# Side-chain changes in a nanobody modelled against a bacterial NYN domain protein

A tryptophan on a helix near the C terminus stands out in an otherwise largely polar, acidic site on the target, the NYN domain-containing protein of Modestobacter marinus. The binder is a nanobody, numbered sequentially along its chain. All structures are computed, and every statement about binding is a prediction drawn from the modelled interface, not a measurement.

Target sequence: PCQDPSGTPLTKNWEVLVDRAGLFVDAGYLLSEGAKLILGTGKRSEIEVKVGALANSLMELVQEESDLPLLRTYWYDGCWSNRLTTEHENVREVPLVKLRLGKMTPSGQKGVDSLIFRDLTTLARERAIATAYLVAGDEDLREAVTMAQDLGVQVTLVTVIPADRLNTSEALVNEADLVVDLEASWLAPHFKLREDAKPAD

Starting nanobody: DVQLVESGGGVVQPGGSLRLSCVASGYPLSYLSMGWYRQAPGKEREKVAHIRNKNNAKYADSAKGRFTISRDESKNTVYLQMNSLRPEDTAAYYCRAHNYAEGTTYWGQGTLVTVSS

Predicted complex (target, then binder):
Amino acid sequence: PCQDPSGTPLTKNWEVLVDRAGLFVDAGYLLSEGAKLILGTGKRSEIEVKVGALANSLMELVQEESDLPLLRTYWYDGCWSNRLTTEHENVREVPLVKLRLGKMTPSGQKGVDSLIFRDLTTLARERAIATAYLVAGDEDLREAVTMAQDLGVQVTLVTVIPADRLNTSEALVNEADLVVDLEASWLAPHFKLREDAKPAD
Amino acid sequence: DVQLVESGGGVVQPGGSLRLSCVASGYPLSYLSMGWYRQAPGKEREKVAHIRNKNNAKYADSAKGRFTISRDESKNTVYLQMNSLRPEDTAAYYCRAHNYAEGTTYWGQGTLVTVSS
């Protein structure tokens, strides 16, 4: 056992480290599947979501479920242009939210899963979080889940589901340590049809 | 705005029981995740119990087996049934609501519970 030769009371710092939760949100999954459940359409051009309220309520849910303070929330989405959407600007203004954008190309390049994998495994390696909440449904994230678990992080999958599991990979569900389902009643107040998409289009 | 009014506090002997009530107004309970917190003199406020909906109730270790949180949608009220009370349960008890449609949190003014012989 190494002692601290400087005399600094490092043992106090080590003994009082507070475990923290991380929240990782695939916005494409959450917003598209939520709108599909609540409004009958997953087309994001047809819906309006109060993303600030939704993000704050997810953060509250995570802290209630984990009984831990939140380190940070990562909000992942695709980006079709060089400019942020109003939705992106609104969500990144929420305290403790970090916006991560994957590039979209005509070929359909999908970078969000890679960003989730990188952030989750980085935080796990650095022991920055004790538990992770992943809002996603894509089977491609299974490897990120197993990597985080191997590094000692408990992973809870947060799903958009009433009784239909077609929007979420069964392999991902089976891999996660825990599953929390977002019920229709919880989701409904956040989604409405976009008023300005009517006859002007 | 949500307003929360607690009641049911008082002085009780060790081993006794109290039922706290928190009446919410301004929004139906269906939009609210509700909890009870307490703060003893000189201590930080701590969670006692919370209930996100009828299917989800969780308790602090100090409350498990003795306290029960419940909600009555028809009266827009959340309860904390406190049994087998001990002197260390003496505190101001606060109702907390999170309105998940708005993403906002509200607190009541508190009700005092004193457990002494």
């Amino acid at each position: 056992p190494c002692q601290d030769p400087s005399g600094t009371p490092l043992t106090k710092n080590w003994e009082v480290l507070v475990d923290r939760a991380g929240l990782f949100v695939d916005a494409g999954y959450l917003l598209s599947e939520g709108a599909k459940l609540i409004l009958g359409t997953g087309k994001r051009s047809e819906i309006e979501v109060k993303v600030g309220a939704l993000a704050n309520s997810l953060m509250e849910l995570v802290q209630e479920e984990s009984d831990l303070p939140l380190l940070r929330t990562y909000w992942y989405d695709g980006c079709w242009s060089n400019r942020l959407t109003t939705e992106h600007e609104n969500v990144r203004e929420v305290p403790l939210v970090k916006l991560r954008l994957g590039k979209m190309t005509p070929s359909g390049q999908k970078g969000v899963d890679s960003l989730i994998f990188r952030d989750l495994t980085t935080l796990a390696r650095e022991r920055a979080i004790a538990t992770a909440y992943l809002v996603a449904g894509d089977e491609d994230l299974r490897e990120a889940v197993t990597m985080a678990q191997d590094l000692g992080v408990q992973v809870t999958l947060v799903t958009v589901i009433p009784a239909d599991r077609l929007n979420t990979s069964e392999a991902l569900v089976n891999e996660a340590d825990l599953v929390v389902d977002l019920e229709a009643s919880w989701l409904a107040p956040h989604f409405k049809l976009r008023e300005d998409a009517k006859p002007a289009d | 705005d949500v307003q929360l009014v607690e009641s049911g506090g008082g002085v009780v002997q060790p081993g006794g029981s109290l039922r706290l009530s928190c009446v919410a107004s301004g929004y139906p309970l269906s939009y609210l995740s509700m909890g009870w917190y307490r703060q003893a003199p000189g201590k930080e406020r701590e969670k006692v119990a919370h209930i996100r909906n009828k299917n989800n109730a969780k308790y602090a270790d100090s409350a498990k087996g003795r306290f029960t949180i419940s909600r009555d949608e028809s009266k827009n009220t959340v309860y904390l049934q406190m049994n087998s009370l001990r002197p260390e349960d003496t505190a101001a008890y606060y109702c907390r609501a999170h309105n998940y449609a708005e993403g906002t949190t509200y607190w009541g003014q508190g009700t005092l519970v004193t457990v002494s012989s």

In the starting model, the nanobody's CDR3 loop lies against target Ser57, Glu60, Pro189, His190 and the tryptophan, Trp186. CDR1 reaches target Pro189 and Glu64, while CDR2 and a framework lysine face target Glu64, Glu65 and Asp67. Each design is made from and compared with the current lead, initially this starting nanobody.

## 1. His50→Asp

Binder His50, in CDR2, rests against target Glu64. His50→Asp is evaluated for its effect on binding, and the prediction is strongly unfavorable. The model finds no reliable placement for the nanobody, plausibly because the ring's contact is lost and a carboxylate now faces an acidic surface.

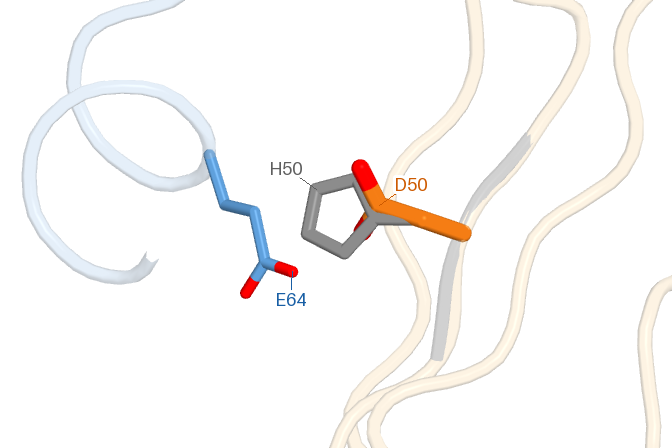
His50→Asp overlaid on the earlier pose near target Glu64, with the old side chain gray, the new one orange and the target's residues blue. These views use one predicted model apiece and draw its polar contacts as dashes; the text follows the consensus of the predictions, so the two can differ.

## 2. Tyr100→Lys

In CDR3, binder Tyr100 leans on target Trp186 while its backbone hydrogen-bonds to target Ser57 and His190. Consider Tyr100→Lys, which is predicted to worsen binding greatly. No dependable pose emerges. Lysine retains the same backbone groups, so the loss probably arises from replacing a broad aromatic ring with a flexible, charged chain.

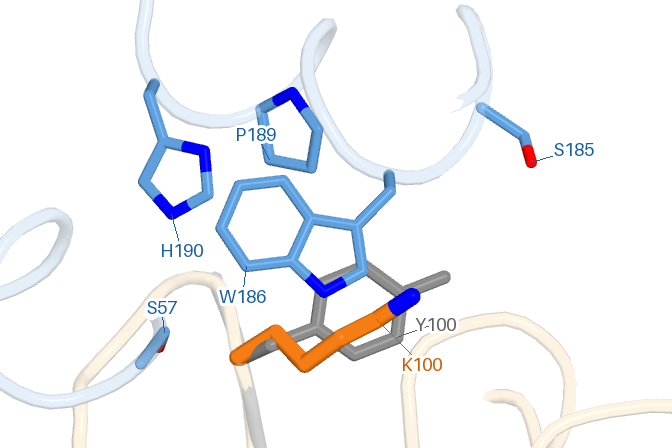
Tyr100→Lys overlaid on the earlier pose, with target Ser57, Trp186 and His190.

## 3. His50→Arg

Binder His50, beside target Glu64, now takes a positive side chain. When introduced into this binder, His50→Arg severely impairs predicted binding, and the complex cannot be modelled with confidence. Since both charges fail here, the size and shape of histidine seem to matter more than simple charge complementarity.

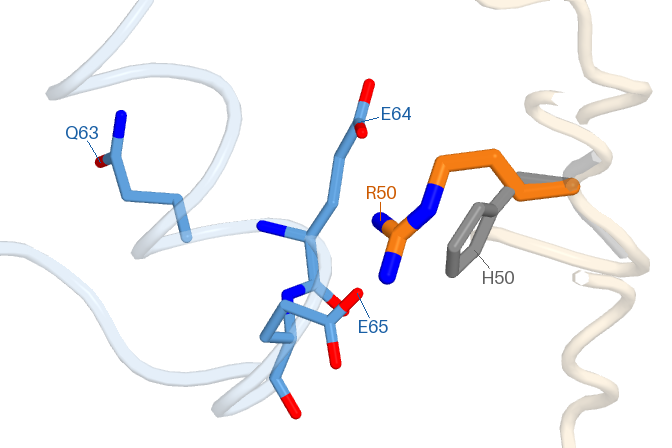
His50→Arg overlaid on the earlier pose, with target Gln63, Glu64 and Glu65.

## 4. Leu32→Met/Ala101→Gly

Binder Leu32, in CDR1, has no persistent target contact, whereas Ala101, in CDR3, sits against target Pro189. The pair is evaluated together, and the computed call is strongly favorable. This design becomes the current lead.

Met32 likewise makes no lasting contact, Gly101 only grazes target Ala53, Pro189 and His190, and binder Tyr31 gains contact with target Ser185. Glycine may let CDR3 settle differently, or methionine may reposition CDR1, but neither change can be credited alone.

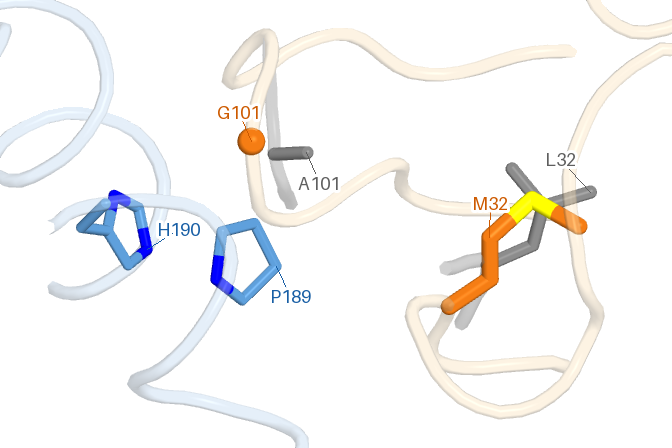
Leu32→Met/Ala101→Gly, with target Pro189 and His190.

## 5. Tyr31→Leu

Binder Tyr31, in CDR1, now lies across target Ser185 and Pro189. Consider Tyr31→Leu, which is expected to weaken binding substantially. Leucine scarcely reaches either residue. Aromatic rings stack well against proline, and a shorter, branched side chain probably cannot cover the same surface.

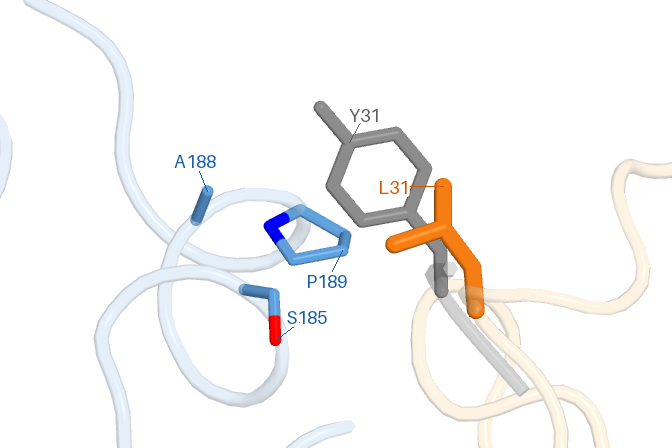
Tyr31→Leu, with target Ser185, Ala188 and Pro189.

## 6. Asn53→Pro

Binder Asn53, in CDR2, makes only glancing contact with target Glu183. Introduced into the current lead, Asn53→Pro sharply impairs modelled binding. Proline brushes target Glu183 and Ser185, and binder Arg52 gains a salt bridge to target Glu64. These contacts do not explain the loss, although proline's constrained backbone and missing amide hydrogen may suit the loop poorly.

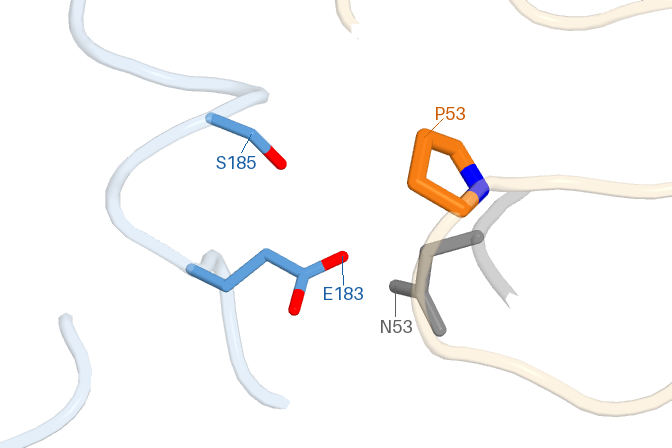
Asn53→Pro, with target Glu183 and Ser185.

## 7. His98→Phe

Binder His98, in CDR3, hydrogen-bonds to target Ser57 and fits against both Ser57 and Glu60. His98→Phe is assessed, and the predicted effect on binding is strongly unfavorable. Phenylalanine keeps the packing and extends it to target Asn56, but the hydrogen bond disappears. Extra nonpolar contact apparently cannot replace a ring that also offers a polar partner to the serine.

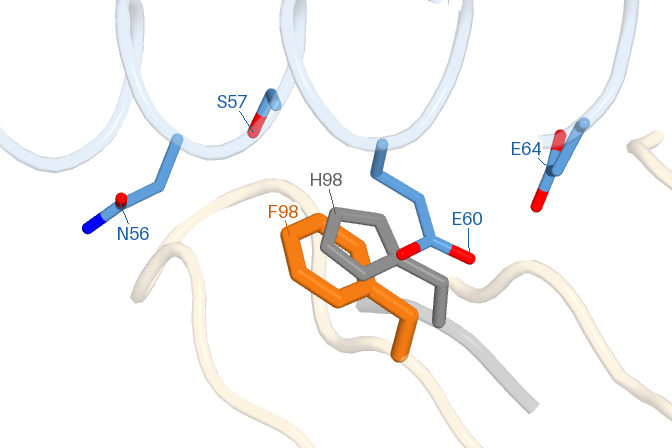
His98→Phe, with target Asn56, Ser57, Glu60 and Glu64.

## 8. Asn99→Ile

Binder Asn99, in CDR3, only skims target Ser57. Consider Asn99→Ile, which is predicted to worsen binding, though less drastically than the preceding change. Isoleucine touches Ser57 just as lightly, and binder Arg96 gains a salt bridge to target Glu64. The contacts leave the decline unexplained; a β-branched residue may favor a different loop shape.

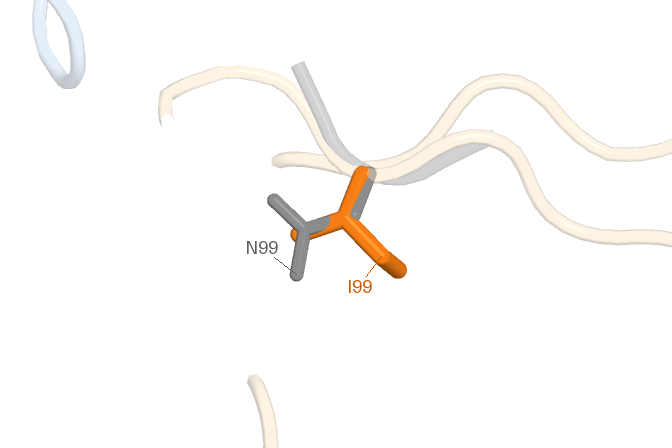
Asn99→Ile, with no target residue close enough to be drawn.

## 9. Arg52→Glu

Binder Arg52, in CDR2, forms a salt bridge with target Glu65. Once introduced, Arg52→Glu greatly impairs computed binding. The new carboxylate lies close to Glu65, and binder Ser33 loses its hydrogen bond to target Glu64. Binder Lys47 and Lys54 gain salt bridges to target Glu64 and Glu183, respectively, and binder His50 hydrogen-bonds to Glu64, yet these seem insufficient to offset turning an attraction into a repulsion.

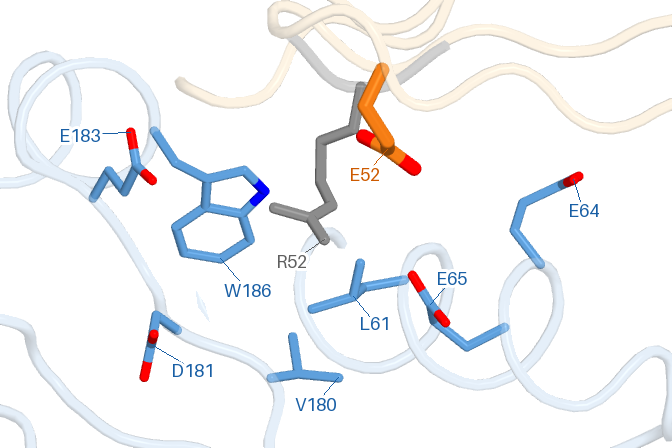
Arg52→Glu, with target residues including Leu61, Glu64, Glu65 and Glu183.

## 10. Arg96→Ser/Gly101→Tyr

In CDR3, binder Arg96 pairs with the charge of target Glu60, and Gly101 lightly touches target Ala53, Pro189 and His190. The two changes are evaluated together, and the prediction is strongly unfavorable. No trustworthy pose results. Removing the salt bridge, crowding the loop with a large ring, or both could be responsible.

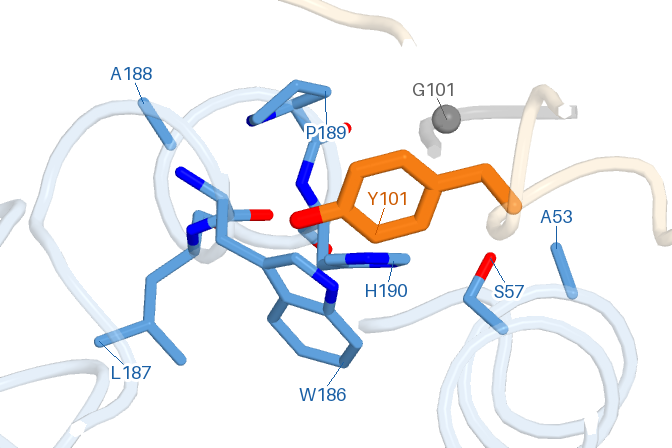
Gly101→Tyr overlaid on the earlier pose, with target residues including Ala53, Pro189 and His190.

## 11. Ser30→Lys

Binder Ser30, in CDR1, sits just within reach of target Ser185. Consider Ser30→Lys, which is predicted to improve binding. Lysine makes fuller contact with Ser185, probably because its longer chain spans a gap that serine leaves. Its charge may also suit the acidic target, although no salt bridge appears. Lys30 joins Met32 and Gly101 in the current lead.

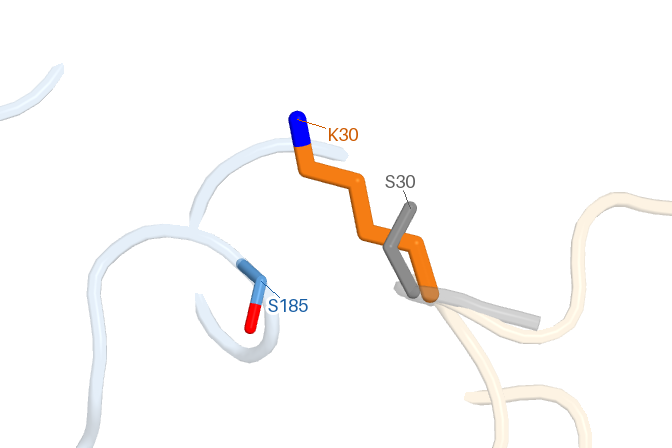
Ser30→Lys, with target Ser185.

## 12. Tyr100→Phe/Gly103→Asn

Binder Tyr100 contacts target Trp186 and, through its backbone, Ser57 and His190; binder Gly103, also in CDR3, grazes target Ala53, Asn56 and Ser57. Introduced together, these changes severely impair predicted binding, leaving the nanobody's position uncertain. The tyrosine hydroxyl may matter, or position 103 may need glycine's small size and flexibility. This design cannot separate the two explanations.

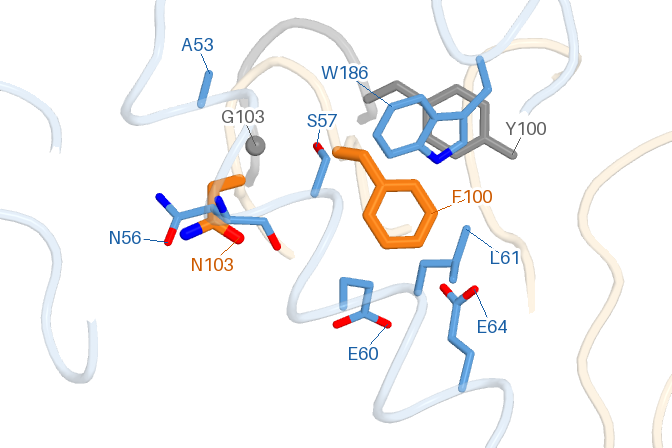
Tyr100→Phe/Gly103→Asn overlaid on the earlier pose, with target residues including Ala53, Asn56, Ser57 and Trp186.

## 13. His98→Phe with Lys30 present

Binder His98 still hydrogen-bonds to target Ser57 and lies against Ser57 and Glu60. His98→Phe is evaluated in this background, and the computed call is again strongly unfavorable. Phenylalanine contacts target Asn56, Ser57 and Glu60 without the hydrogen bond, and binder Lys30 loses its packing against target Ser185. The repeated result supports a need for histidine's polar ring.

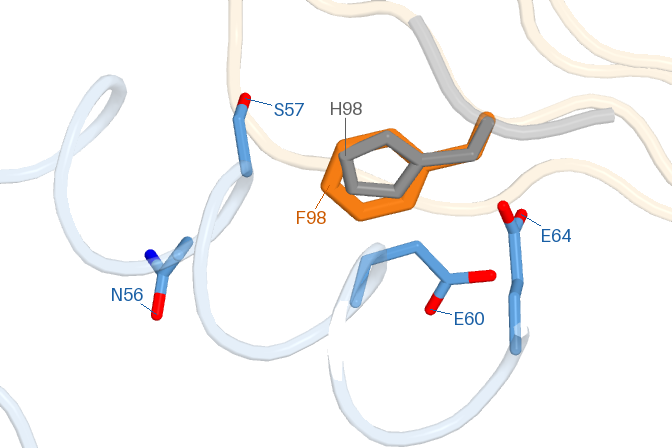
His98→Phe, with target Asn56, Ser57, Glu60 and Glu64.

## 14. His50→Tyr/Arg96→Asn

Binder His50 abuts target Glu64, and binder Arg96 forms a salt bridge with target Glu60, a helical turn away. Consider His50→Tyr/Arg96→Asn, which is expected to worsen binding greatly. The model settles on no convincing complex. Tyrosine may be too bulky, and asparagine cannot supply arginine's charge or reach, but their separate costs are unknown.

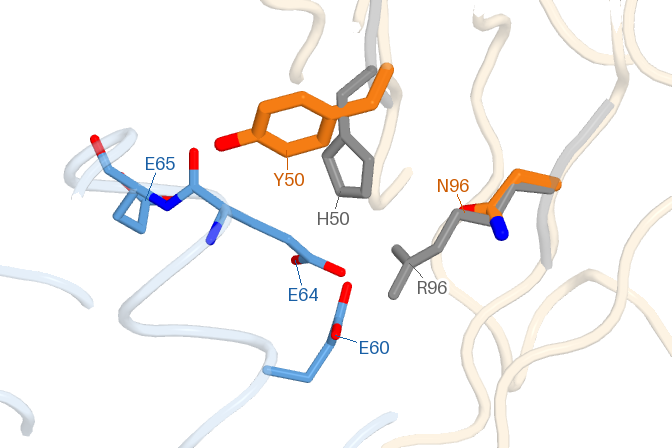
His50→Tyr/Arg96→Asn overlaid on the earlier pose, with target Glu60, Glu64 and Glu65.

## 15. His98→Leu/Tyr100→Gly

Binder His98 and Tyr100 together engage target Ser57, Glu60, Trp186 and His190. In the current lead, His98→Leu/Tyr100→Gly drastically impairs modelled binding, and no reliable arrangement is found. Leucine's side chain cannot hydrogen-bond and glycine offers nothing to lay against the tryptophan, so either change could undermine CDR3.

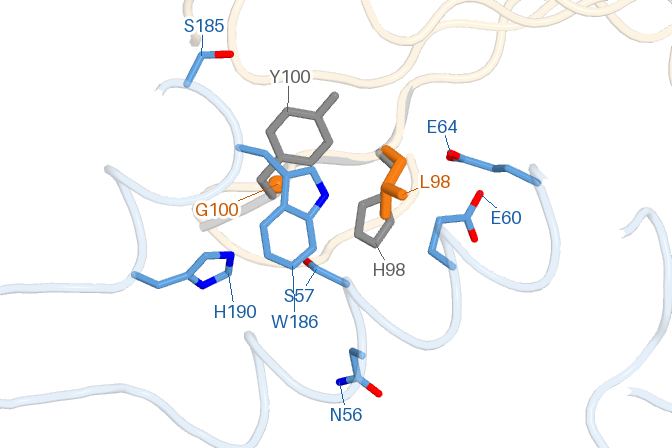
His98→Leu/Tyr100→Gly overlaid on the earlier pose, with target residues including Ser57, Glu60, Trp186 and His190.

## 16. Asn55→Arg

Binder Asn55, in CDR2, has no sustained contact with the target. Asn55→Arg is evaluated for its effect on binding, and the prediction is neutral. Arginine finds no steady partner either, suggesting that added positive charge does little away from the target's carboxylates. The change is not carried forward.

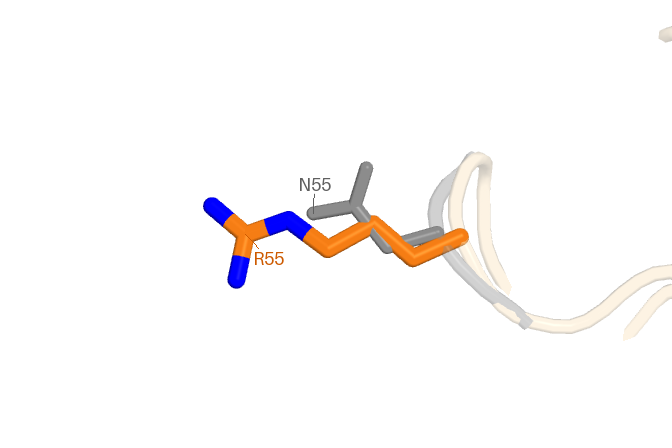
Asn55→Arg, with no target residue near enough to be shown.

## 17. Tyr100→Thr

Binder Tyr100 rests on target Trp186, with backbone hydrogen bonds to target Ser57 and His190. Consider Tyr100→Thr, which is predicted to weaken binding greatly. The pose becomes uncertain. Threonine has a hydroxyl but lacks tyrosine's length and ring, so, as with lysine, lost aromatic packing is a likely cause.

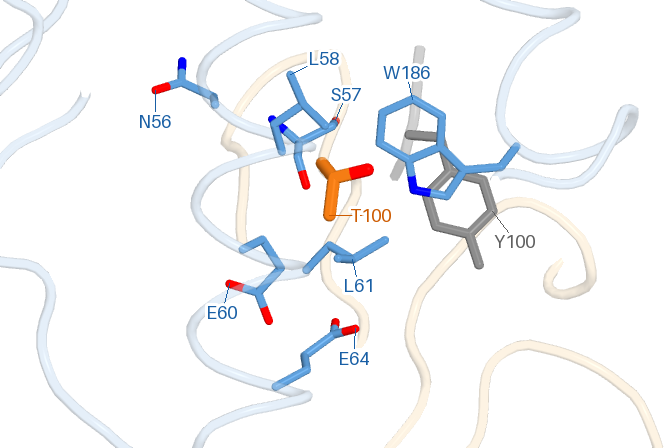
Tyr100→Thr overlaid on the earlier pose, with target residues including Ser57, Leu61 and Trp186.

## 18. Met34→Ala

Binder Met34, in CDR1, makes no stable target contact. When introduced into this binder, Met34→Ala improves predicted binding, and the change is kept. Alanine has no lasting contact either, but the network around target Glu64 shifts. Binder Tyr37 gains a hydrogen bond to it, Lys47 a salt bridge and Lys58 a hydrogen bond to its backbone, while Ser33 loses its hydrogen bond. This position usually points into the nanobody core, so a smaller side chain may act indirectly by letting neighboring strands adjust.

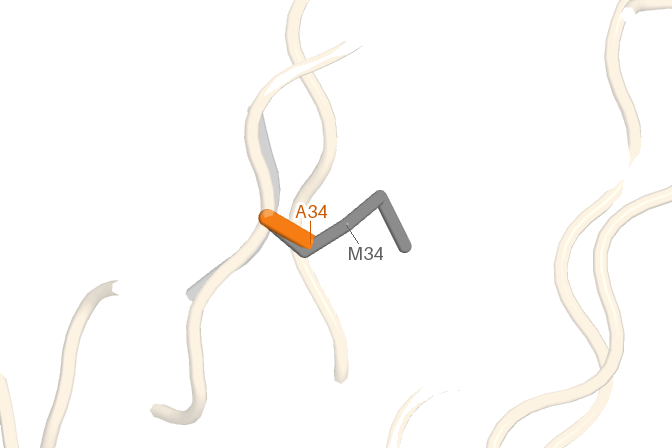
Met34→Ala, with no target residue close enough to be drawn.

## The resulting design and what the target favors

The best design carries Ser30→Lys/Leu32→Met/Met34→Ala/Ala101→Gly. It is predicted to bind far better than the starting nanobody, with a confidently modelled interface.

Final nanobody: DVQLVESGGGVVQPGGSLRLSCVASGYPLKYMSAGWYRQAPGKEREKVAHIRNKNNAKYADSAKGRFTISRDESKNTVYLQMNSLRPEDTAAYYCRAHNYGEGTTYWGQGTLVTVSS

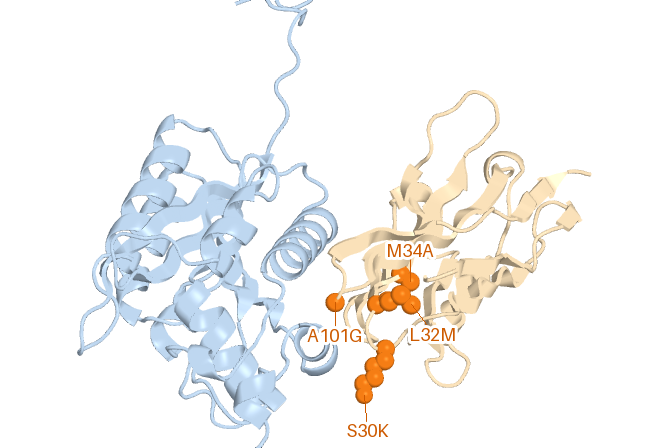
The whole final complex, with the target pale blue, the binder pale orange and the side chains that differ from the start as orange spheres.

The predictions favor positive and hydrogen-bonding side chains placed directly against the target's acidic residues. Binder Arg96 pairs with target Glu60 and Glu64, binder Lys47 with target Glu64 and Asp67, and binder Arg52 with target Glu65 and Glu183 while resting on Leu61. Hydrogen bonds complete this network, from binder Tyr37 and His50 to target Glu64, binder Asn56 to target Glu65, binder Asn53 to target Glu183, and binder Lys58 to the backbone of target Glu64 and Glu65.

Beside this network, the models favor rings on the binder: Tyr100 against target Ser185 and Trp186, with its backbone bonded to Ser57 and His190; His98 as a polar partner for target Ser57; and Tyr31 over target Ser185 and Pro189. Predicted gains come from around these anchors, with a long lysine at binder position 30, a small alanine at 34, and Met32 and Gly101 as a pair.

On the binder, the predictions disfavor reversing the charge at 52, putting aspartate or arginine at 50, removing the aromatic ring at 31 or 100, and making 98 nonpolar. Replacing Arg96 also looks costly, though it is tested only alongside other changes. Proline at 53 and isoleucine at 99 are likewise expected to weaken binding, even though the residues they replace make little contact with the target.